# Designing a nanobody against a bacterial BrnT family toxin

Target: MRYSWDEKKARINFEKHGIRFEEAQVIWSDPFAIEFLDSEEILKEERYLRIGINPARGTLLVVYCERDDGETIRIISARRATSFERQTYEKELRS

Starting nanobody, numbered sequentially along the chain: QVQLQESGGGLVQAGGSLRLSCAASGRLSSALRAGWYRQAPGKERELVATISIRGSTYYADSVRGRFTIARDNAKNTVYLQMNSLNPEDTAVYYCNAELYSSARDGWRDYWGQGTQVTVSS

Co-folded model of the target and the binder:
């Protein structure tokens, strides 16, 4: 599994959200991460989001797409989960 | 654009049962939360039941033990099984799903147009 991103977008994301994409990729090591499909249907490339934990940063929400027949995760944006999103992630762990 | 469509409403005698269905254009299986609300004439819309993406459920006290919410991810459909119906259950029932929109940078609630449930005594 490879990770890639646009460095200009990574810089903009860090300025806005304080999360580096290197930190965002850590959530792919979370076995309890939740994956969702983006509801936007007009995009030529399907986008996904993943809610998962980075031990140093807490619960993150990461928007991404897949490239190279699923061998590459292309990170588009990353931020801390909201209280609602984090509570949803944590509640699902107890089911 | 995601559209939700309810079905299964109608007229039923008290003590009877109905099953409501909510279908979407292939995205309901990715909903953070999907559920049912209802609105009786002259009243505010109230939550009836929800189901989370991993299957956790919640029920309003007025329906607990009588109603069951379920999700069929293969059919991309959410169901509400309503048993032991009484006239106080008469309302328009609305399907709701919370989906992520990257264009809006957030979660958005999507609603169906509603299906009428009428319980006669």
């Amino acid at each position: 599994m490879r990770y890639s991103w646009d460095e200009k977008k990574a810089r903009i994301n860090f300025e806005k959200h304080g999360i580096r994409f290197e930190e965002a990729q850590v959530i792919w090591s979370d076995p309890f991460a939740i994956e969702f499909l983006d509801s936007e249907e007009i995009l030529k490339e399907e986008r996904y989001l993943r809610i998962g934990i980075n031990p140093a940063r807490g619960t993150l929400l990461v928007v991404y797409c897949e490239r190279d027949d699923g061998e590459t995760i292309r990170i588009i944006s990353a931020r801390r989960a909201t209280s609602f999103e984090r509570q949803t992630y944590e509640k699902e762990l107890r089911s | 654009q995601v559209q939700l469509q309810e079905s299964g409403g109608g007229l039923v005698q008290a003590g009877g049962s109905l099953r409501l269905s909510c279908a979407a254009s292939g995205r309901l299986s990715s909903a953070l939360r999907a559920g049912w609300y209802r609105q009786a004439p002259g009243k505010e819309r109230e939550l009836v039941a929800t189901i989370s993406i991993r299957g956790s459920t919640y029920y309003a006290d007025s329906v607990r033990g009588r109603f069951t919410i379920a999700r069929d991810n293969a059919k991309n459909t959410v169901y509400l099984q309503m048993n032991s119906l009484n006239p106080e259950d008469t309302a328009v029932y609305y399907c709701n799903a919370e989906l992520y929109s990257s264009a809006r940078d957030g979660w958005r609630d999507y609603w169906g147009q509603g299906t009428q449930v009428t319980v006669s005594s």

All structures here are computed rather than measured, so read every effect on binding as a prediction.

## Step 1

Q: In the binder, CDR1's Arg27 rests against target Ser39 and Glu41, while CDR3's Tyr100 hydrogen-bonds through its backbone to Ser39 and touches Leu49, Leu61 and Val63. What do Arg27Tyr and Tyr100His do?

A: Computed binding goes down, and no reliable pose emerges. Histidine may suit that hydrophobic patch poorly.

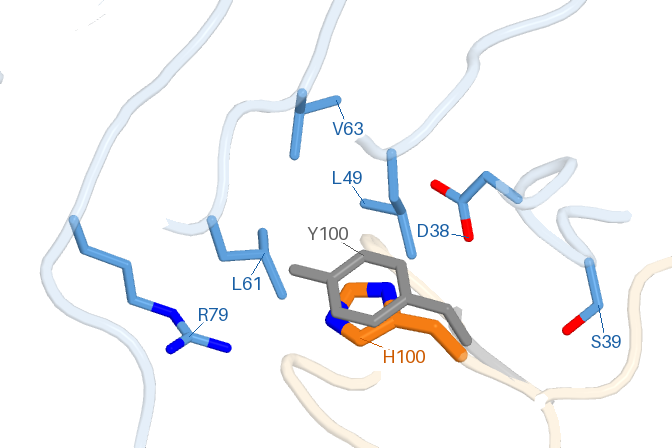
Tyr100His near target Ser39, Leu49 and Leu61, with the old side chain gray, the new one orange and target residues blue. Throughout, dashed lines are the polar contacts of just the one model drawn; the text counts only contacts that most of the models share.

## Step 2

Q: Binder Ser101 hydrogen-bonds to target Glu40. What happens when Ser101Ile accompanies Arg27Lys?

A: The nanobody is predicted to bind worse, and its placement is uncertain. Lysine keeps the charge, but isoleucine lacks serine's hydroxyl, a possible cause.

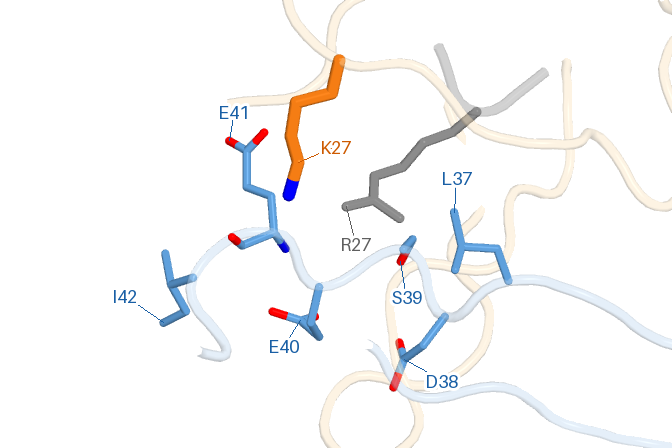
Arg27Lys, overlaid on the earlier pose, near target Ser39 and Glu41.

## Step 3

Q: Binder Arg33 in CDR1 grazes target Phe84, and Ser56 in CDR2 grazes Glu92 and Ser95. How do Arg33Ile and Ser56Thr fare?

A: Computed binding stays about level, so the starting design remains the running best. Thr56 hydrogen-bonds to target Glu92 and Ser95, while Ile33 makes no lasting contact. Packing lost elsewhere may offset the new bonds.

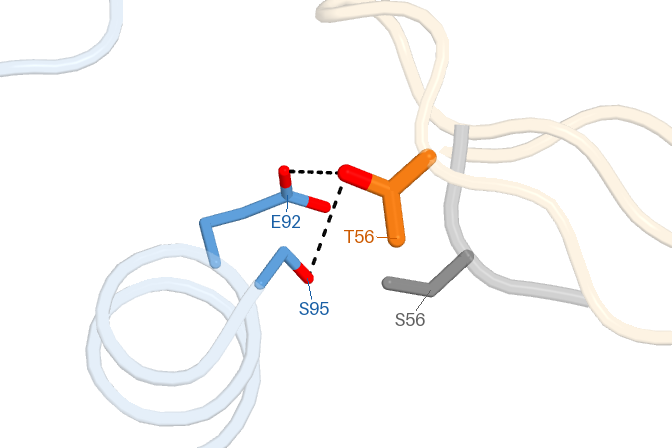
Ser56Thr beside target Glu92 and Ser95.

## Step 4

Q: Binder Arg54 in CDR2 bonds to target Phe32's backbone and lies against Ile34 and Glu92; binder Ser102 hydrogen-bonds to Asp38. What about Arg54Met with Ser102Arg?

A: The result is a predicted loss, without a dependable pose. Methionine cannot supply arginine's side-chain hydrogen bonds, which may contribute.

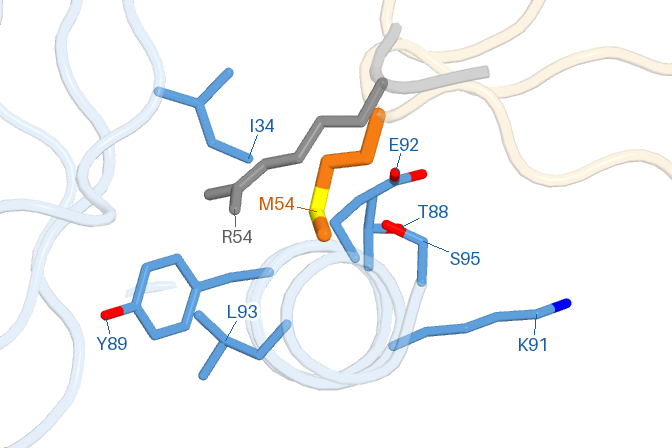
Arg54Met, overlaid on the earlier pose, near target Ile34 and Glu92.

## Step 5

Q: Binder Ala31 brushes target Phe36, and Leu32 nestles against Phe36, Phe84 and Thr88. What follows from Ala31Leu, Leu32Ile and Ser101Gly, which removes the hydroxyl facing Glu40?

A: This variant is less likely to bind, by the model. Its pose is unresolved, so altered CDR1 packing and the missing hydroxyl both remain suspects.

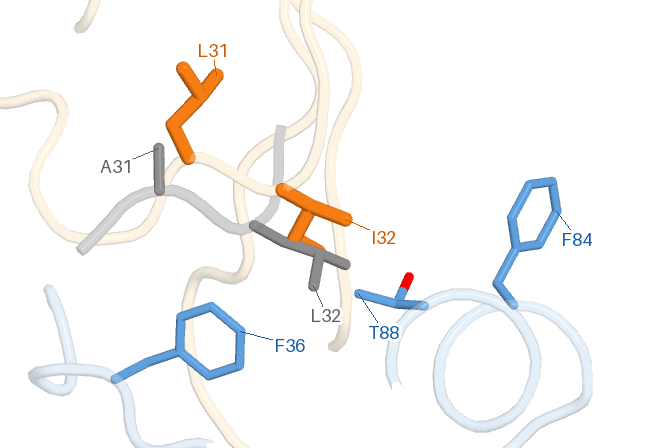
Leu32Ile and Ala31Leu near target Phe36, Phe84 and Thr88.

## Step 6

Q: Binder Ala103 touches target Glu40. How does Ala103Arg do alongside Arg54Asn and Tyr100Ser?

A: Computed binding falls, with no trustworthy pose. Arginine might complement the target's glutamate, but shortening two large contact residues could outweigh that.

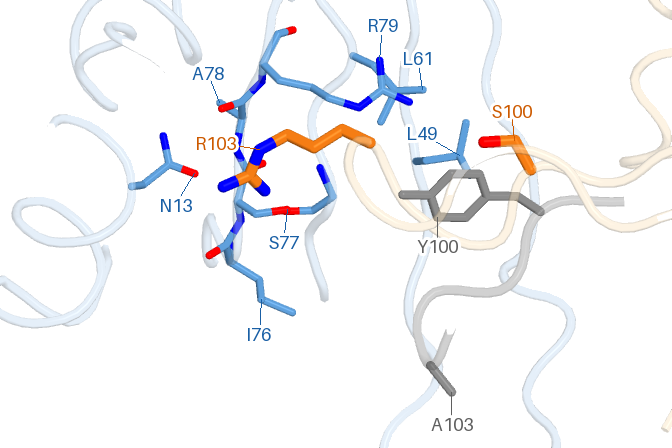
Tyr100Ser and Ala103Arg, overlaid on the earlier pose, near target Leu49, Leu61 and Arg79.

## Step 7

Q: What do Arg54Tyr and Ser101Tyr do where the binder meets target Phe32 and Glu40, respectively?

A: The design is predicted to bind more weakly and has no clear placement. The rings may be unable to reproduce the original hydrogen-bond geometry.

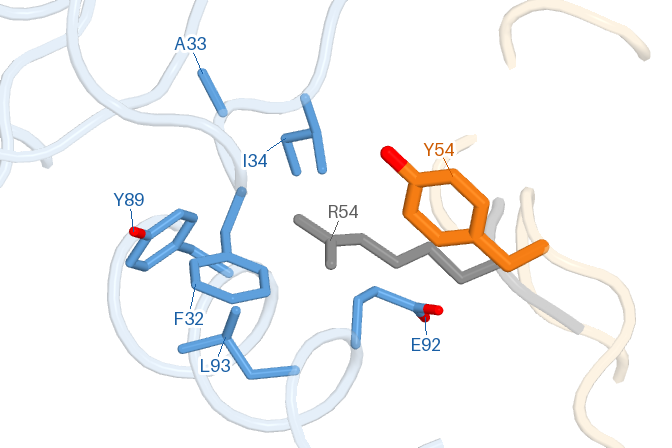
Arg54Tyr near target Phe32, Ile34 and Glu92.

## Step 8

Q: Binder Trp107 in CDR3 lies against target Phe36 and Leu49 and hydrogen-bonds to Glu85. What comes of Trp107Leu with Arg33Leu and Tyr100Met?

A: They bring a predicted loss and an uncertain pose. Both CDR3 replacements give up a broad ring and a polar group, probably weakening the fit.

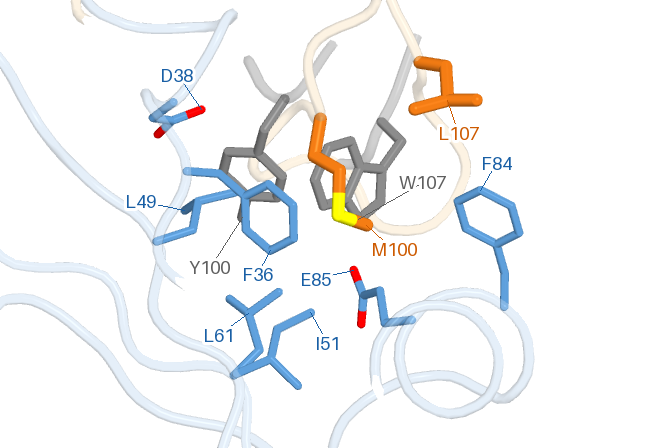
Tyr100Met and Trp107Leu near target Phe36, Leu49, Leu61 and Glu85.

## Step 9

Q: In CDR3, binder Glu98 sits against target Phe84, and Ala103 against Glu40. What is the effect of Glu98Leu and Ala103Leu?

A: Computed binding goes up, making this the running best. Leu98 keeps the Phe84 contact, while Leu103 also reaches target Leu43. Binder Ser102 gains a hydrogen bond to target Arg47. Better hydrophobic matching is a plausible reason, though neither leucine is tested alone.

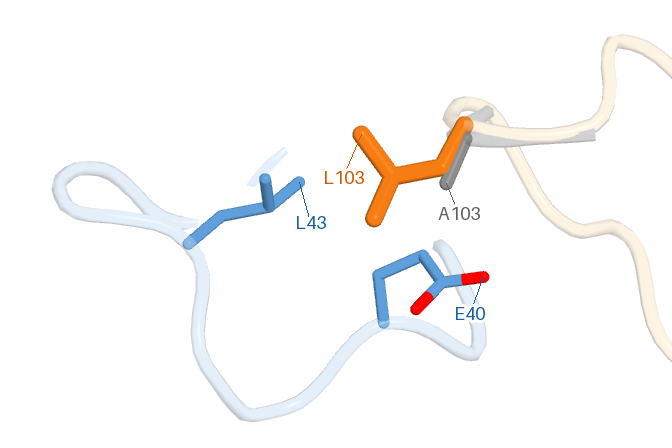
Ala103Leu beside target Glu40 and Leu43.

## Step 10

Q: Binder Leu99 touches target Ser39, Ser101 bonds to Glu40, and Ser102 to Asp38 and Arg47. How do Leu99Val, Ser101Asn and Ser102Asp fare?

A: A large predicted loss follows, with no convincing pose. The binder's new aspartate could repel target Asp38.

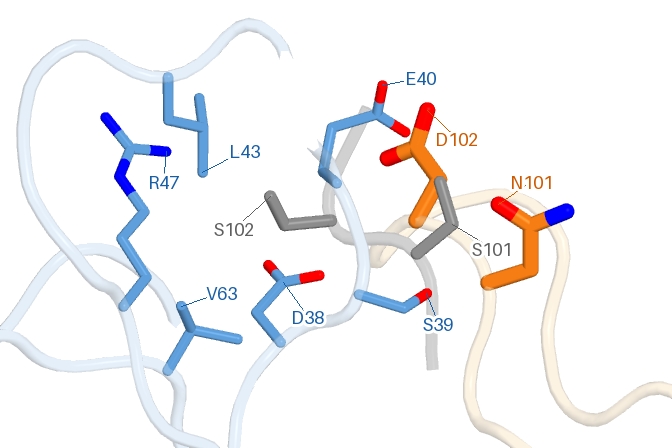
Ser102Asp and Ser101Asn near target Asp38, Glu40 and Arg47.

## Step 11

Q: Binder Arg33 now has no stable contact, Ser56 bonds to target Ser95, and Leu99 touches Ser39. What do Arg33Ile, Ser56Thr and Leu99Ala do?

A: The nanobody is predicted to bind more tightly and becomes the running best. Thr56 adds a bond to target Glu92, Ala99 only skims Ser39, and Ile33 stays unengaged. Binder Gln1 and Ser29 gain backbone bonds to target Ser39 and Leu37, respectively. The first two replacements made little difference in step 3, so Ala99 or the carried leucines may matter.

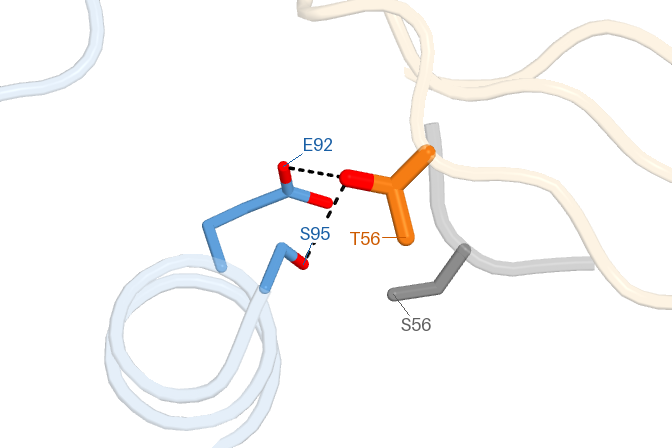
Ser56Thr with target Glu92 and Ser95.

## Step 12

Q: Binder Ser52 in CDR2 hydrogen-bonds to target Glu92, and Ser102 to Asp38 and Arg47. What happens with Ser52Asp and Ser102Leu?

A: Computed binding drops. Asp52 loses the Glu92 bond and merely grazes target Lys91. Leu102 keeps its backbone bond and adds packing, but forfeits the side-chain bonds. Small hydroxyl groups seem better suited to these charged partners.

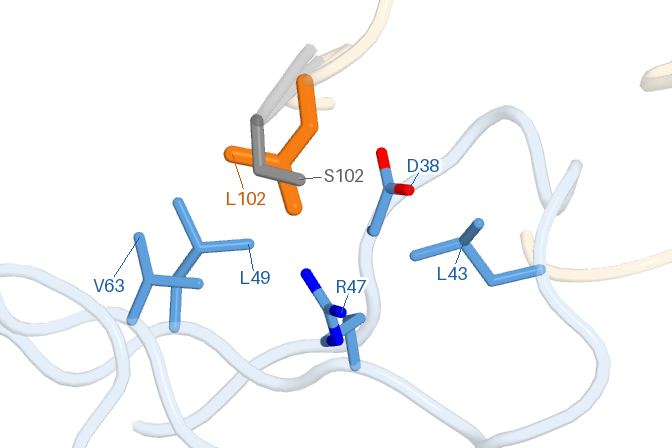
Ser102Leu among target Asp38, Arg47, Leu49 and Val63.

## Step 13

Q: Binder Thr56 bonds to target Glu92 and Ser95, while Leu98 touches Phe84. What about Thr56Pro and Leu98Pro?

A: The variant is far less likely to bind, by the model. Pro56 still touches both partners but without hydrogen bonds, and Pro98 leaves Phe84. Proline's rigid backbone may also strain these loops.

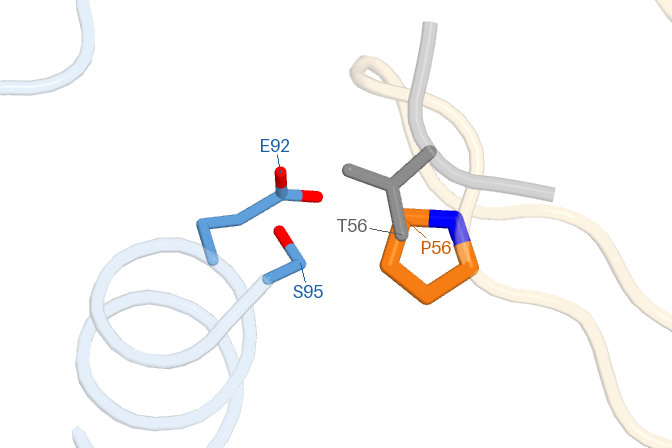
Thr56Pro near target Glu92 and Ser95.

## Step 14

Q: Binder Tyr100 now also hydrogen-bonds to target Arg79. How does Tyr100Phe do with Thr56Glu, at the position facing Glu92 and Ser95?

A: Computed binding goes down sharply. Phe100 retains the backbone bonds and packing but loses the Arg79 bond. Glu56 puts negative charge close to target Glu92, probably adding repulsion.

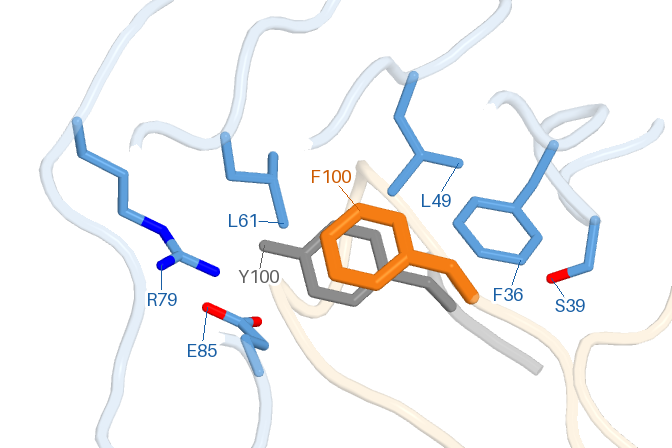
Tyr100Phe near target Ser39, Leu49, Leu61 and Arg79.

## Step 15

Q: Binder Ile53 in CDR2 touches target Phe36, Trp107 contacts Phe36, Phe84 and Glu85, and CDR3's Tyr110 skims Ser39. What do Ile53Tyr, Trp107Ile and Tyr110Leu bring?

A: The design is predicted to bind much worse. Tyr53 trades target Phe36 for Ile34, Glu35 and a backbone bond to Glu92, while Leu110 disengages. Ile107 keeps its neighbors but cannot hydrogen-bond to Glu85, one likely cost.

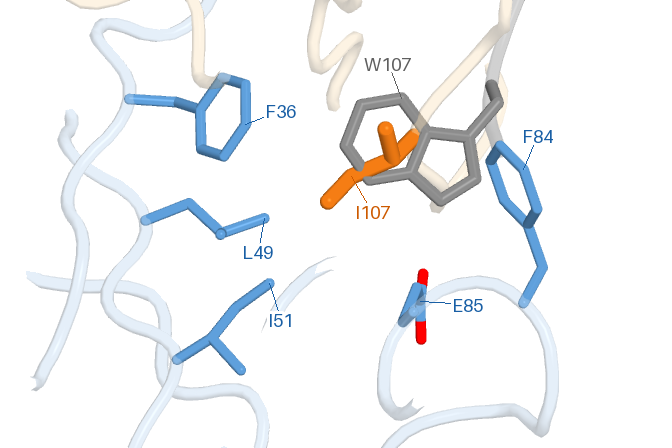
Trp107Ile near target Phe36, Phe84 and Glu85.

## Step 16

Q: Binder Ser30 in CDR1 sits against target Leu37 and Ser39, and Ser101 bonds to Glu40. What follows from Ser30Leu and Ser101Tyr?

A: The predicted loss is large, and no pose is well supported. Both sites may have little room for bulk.

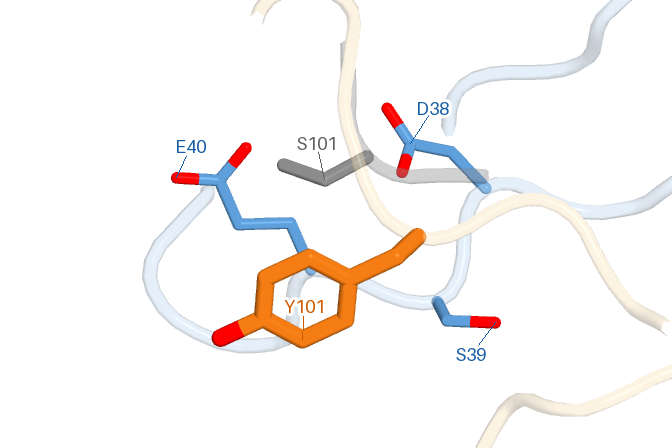
Ser101Tyr near target Asp38, Ser39 and Glu40.

## Step 17

Q: Binder Arg108 in CDR3 has no regular contact, while Tyr100 bonds to target Arg79. How do Arg108Tyr and Tyr100Phe fare?

A: The nanobody is predicted to bind far more weakly. Tyr108 makes no steady contact either, and Phe100 again lacks the Arg79 bond. With step 14, this suggests the hydroxyl matters, although binder Thr56 also loses its bond to target Glu92.

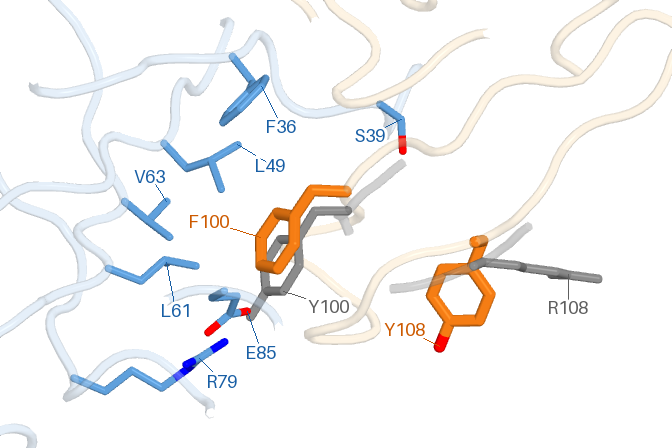
Tyr100Phe and Arg108Tyr with target Ser39, Leu49 and Arg79.

## Step 18

Q: Binder Ser29 in CDR1 touches target Leu37 and shares a backbone bond with it; Ser30 rests on Leu37 and Ser39. What do Ser29Asp and Ser30Ala do?

A: They give a predicted gain and join the running best. Asp29 keeps the backbone bond but loses its packing, and Ala30 keeps serine's neighbors. The contacts do not explain the improvement.

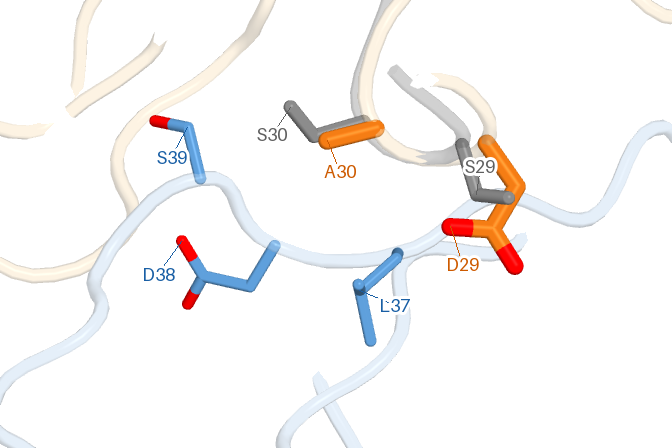
Ser30Ala and Ser29Asp beside target Leu37 and Ser39.

## Step 19

Q: Binder Leu32 touches target Phe36 and Thr88, Thr56 bonds to Glu92 and Ser95, and Ser102 to Asp38 and Arg47. What about Leu32Tyr, Thr56His and Ser102Met?

A: Computed binding falls steeply. Tyr32 additionally reaches target Ile34 and Ile51, but His56 only brushes Glu92 and Met102 loses the side-chain bonds. Binder Asp105's salt bridge to target Arg79 also disappears. Extra packing apparently cannot compensate for these polar contacts.

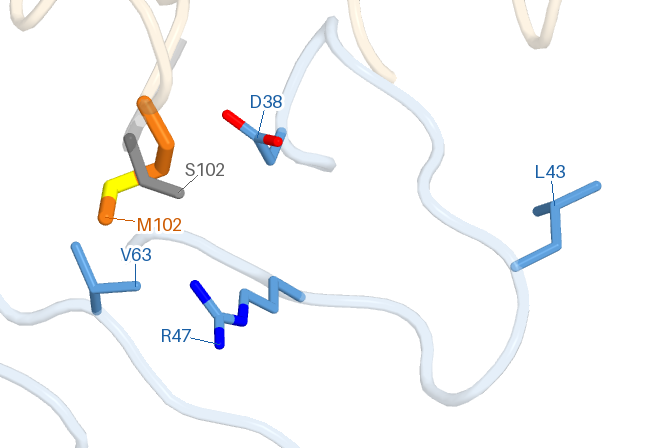
Ser102Met near target Asp38, Arg47 and Val63.

## What the target wants

The best design comes from step 18 and carries Ser29Asp, Ser30Ala, Arg33Ile, Ser56Thr, Glu98Leu, Leu99Ala and Ala103Leu. It is predicted to bind far better than the start, with moderate confidence in the modeled interface.

Final sequence: QVQLQESGGGLVQAGGSLRLSCAASGRLDAALIAGWYRQAPGKERELVATISIRGTTYYADSVRGRFTIARDNAKNTVYLQMNSLNPEDTAVYYCNALAYSSLRDGWRDYWGQGTQVTVSS

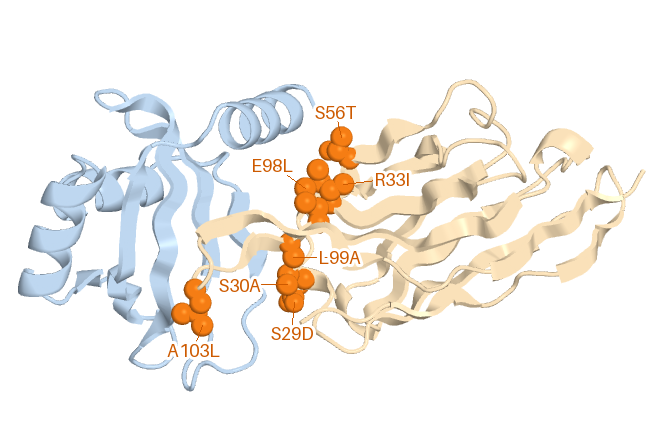
The final complex, with the target pale blue, the binder pale orange and side chains that differ from the start as orange spheres.

Because replacements came in groups, individual preferences are inferences. In CDR3, the predictions favor Tyr100, with its backbone against target Ser39, its ring on Leu49 and its hydroxyl toward Arg79. They also favor Trp107, covering target Phe36 and Phe84 while bonding to Glu85. Leucines at binder positions 98 and 103 suit target Phe84 and Leu43, respectively.

Small hydroxyl side chains are favored at the charged sites: binder Ser101 for target Glu40, Ser102 for Asp38 and Arg47, and Ser52 and Thr56 for Glu92. Binder Arg54 supplies hydrogen bonds to the target backbone at Phe32 and Ala33, Leu32 and Ile53 cover Phe36, and a small residue at position 30 fits beside Leu37.

The predictions argue against acidic side chains facing target Asp38 or Glu92, bulk at binder positions 30, 101 and 102, prolines at 56 and 98, and trading hydrogen bonds for packing alone.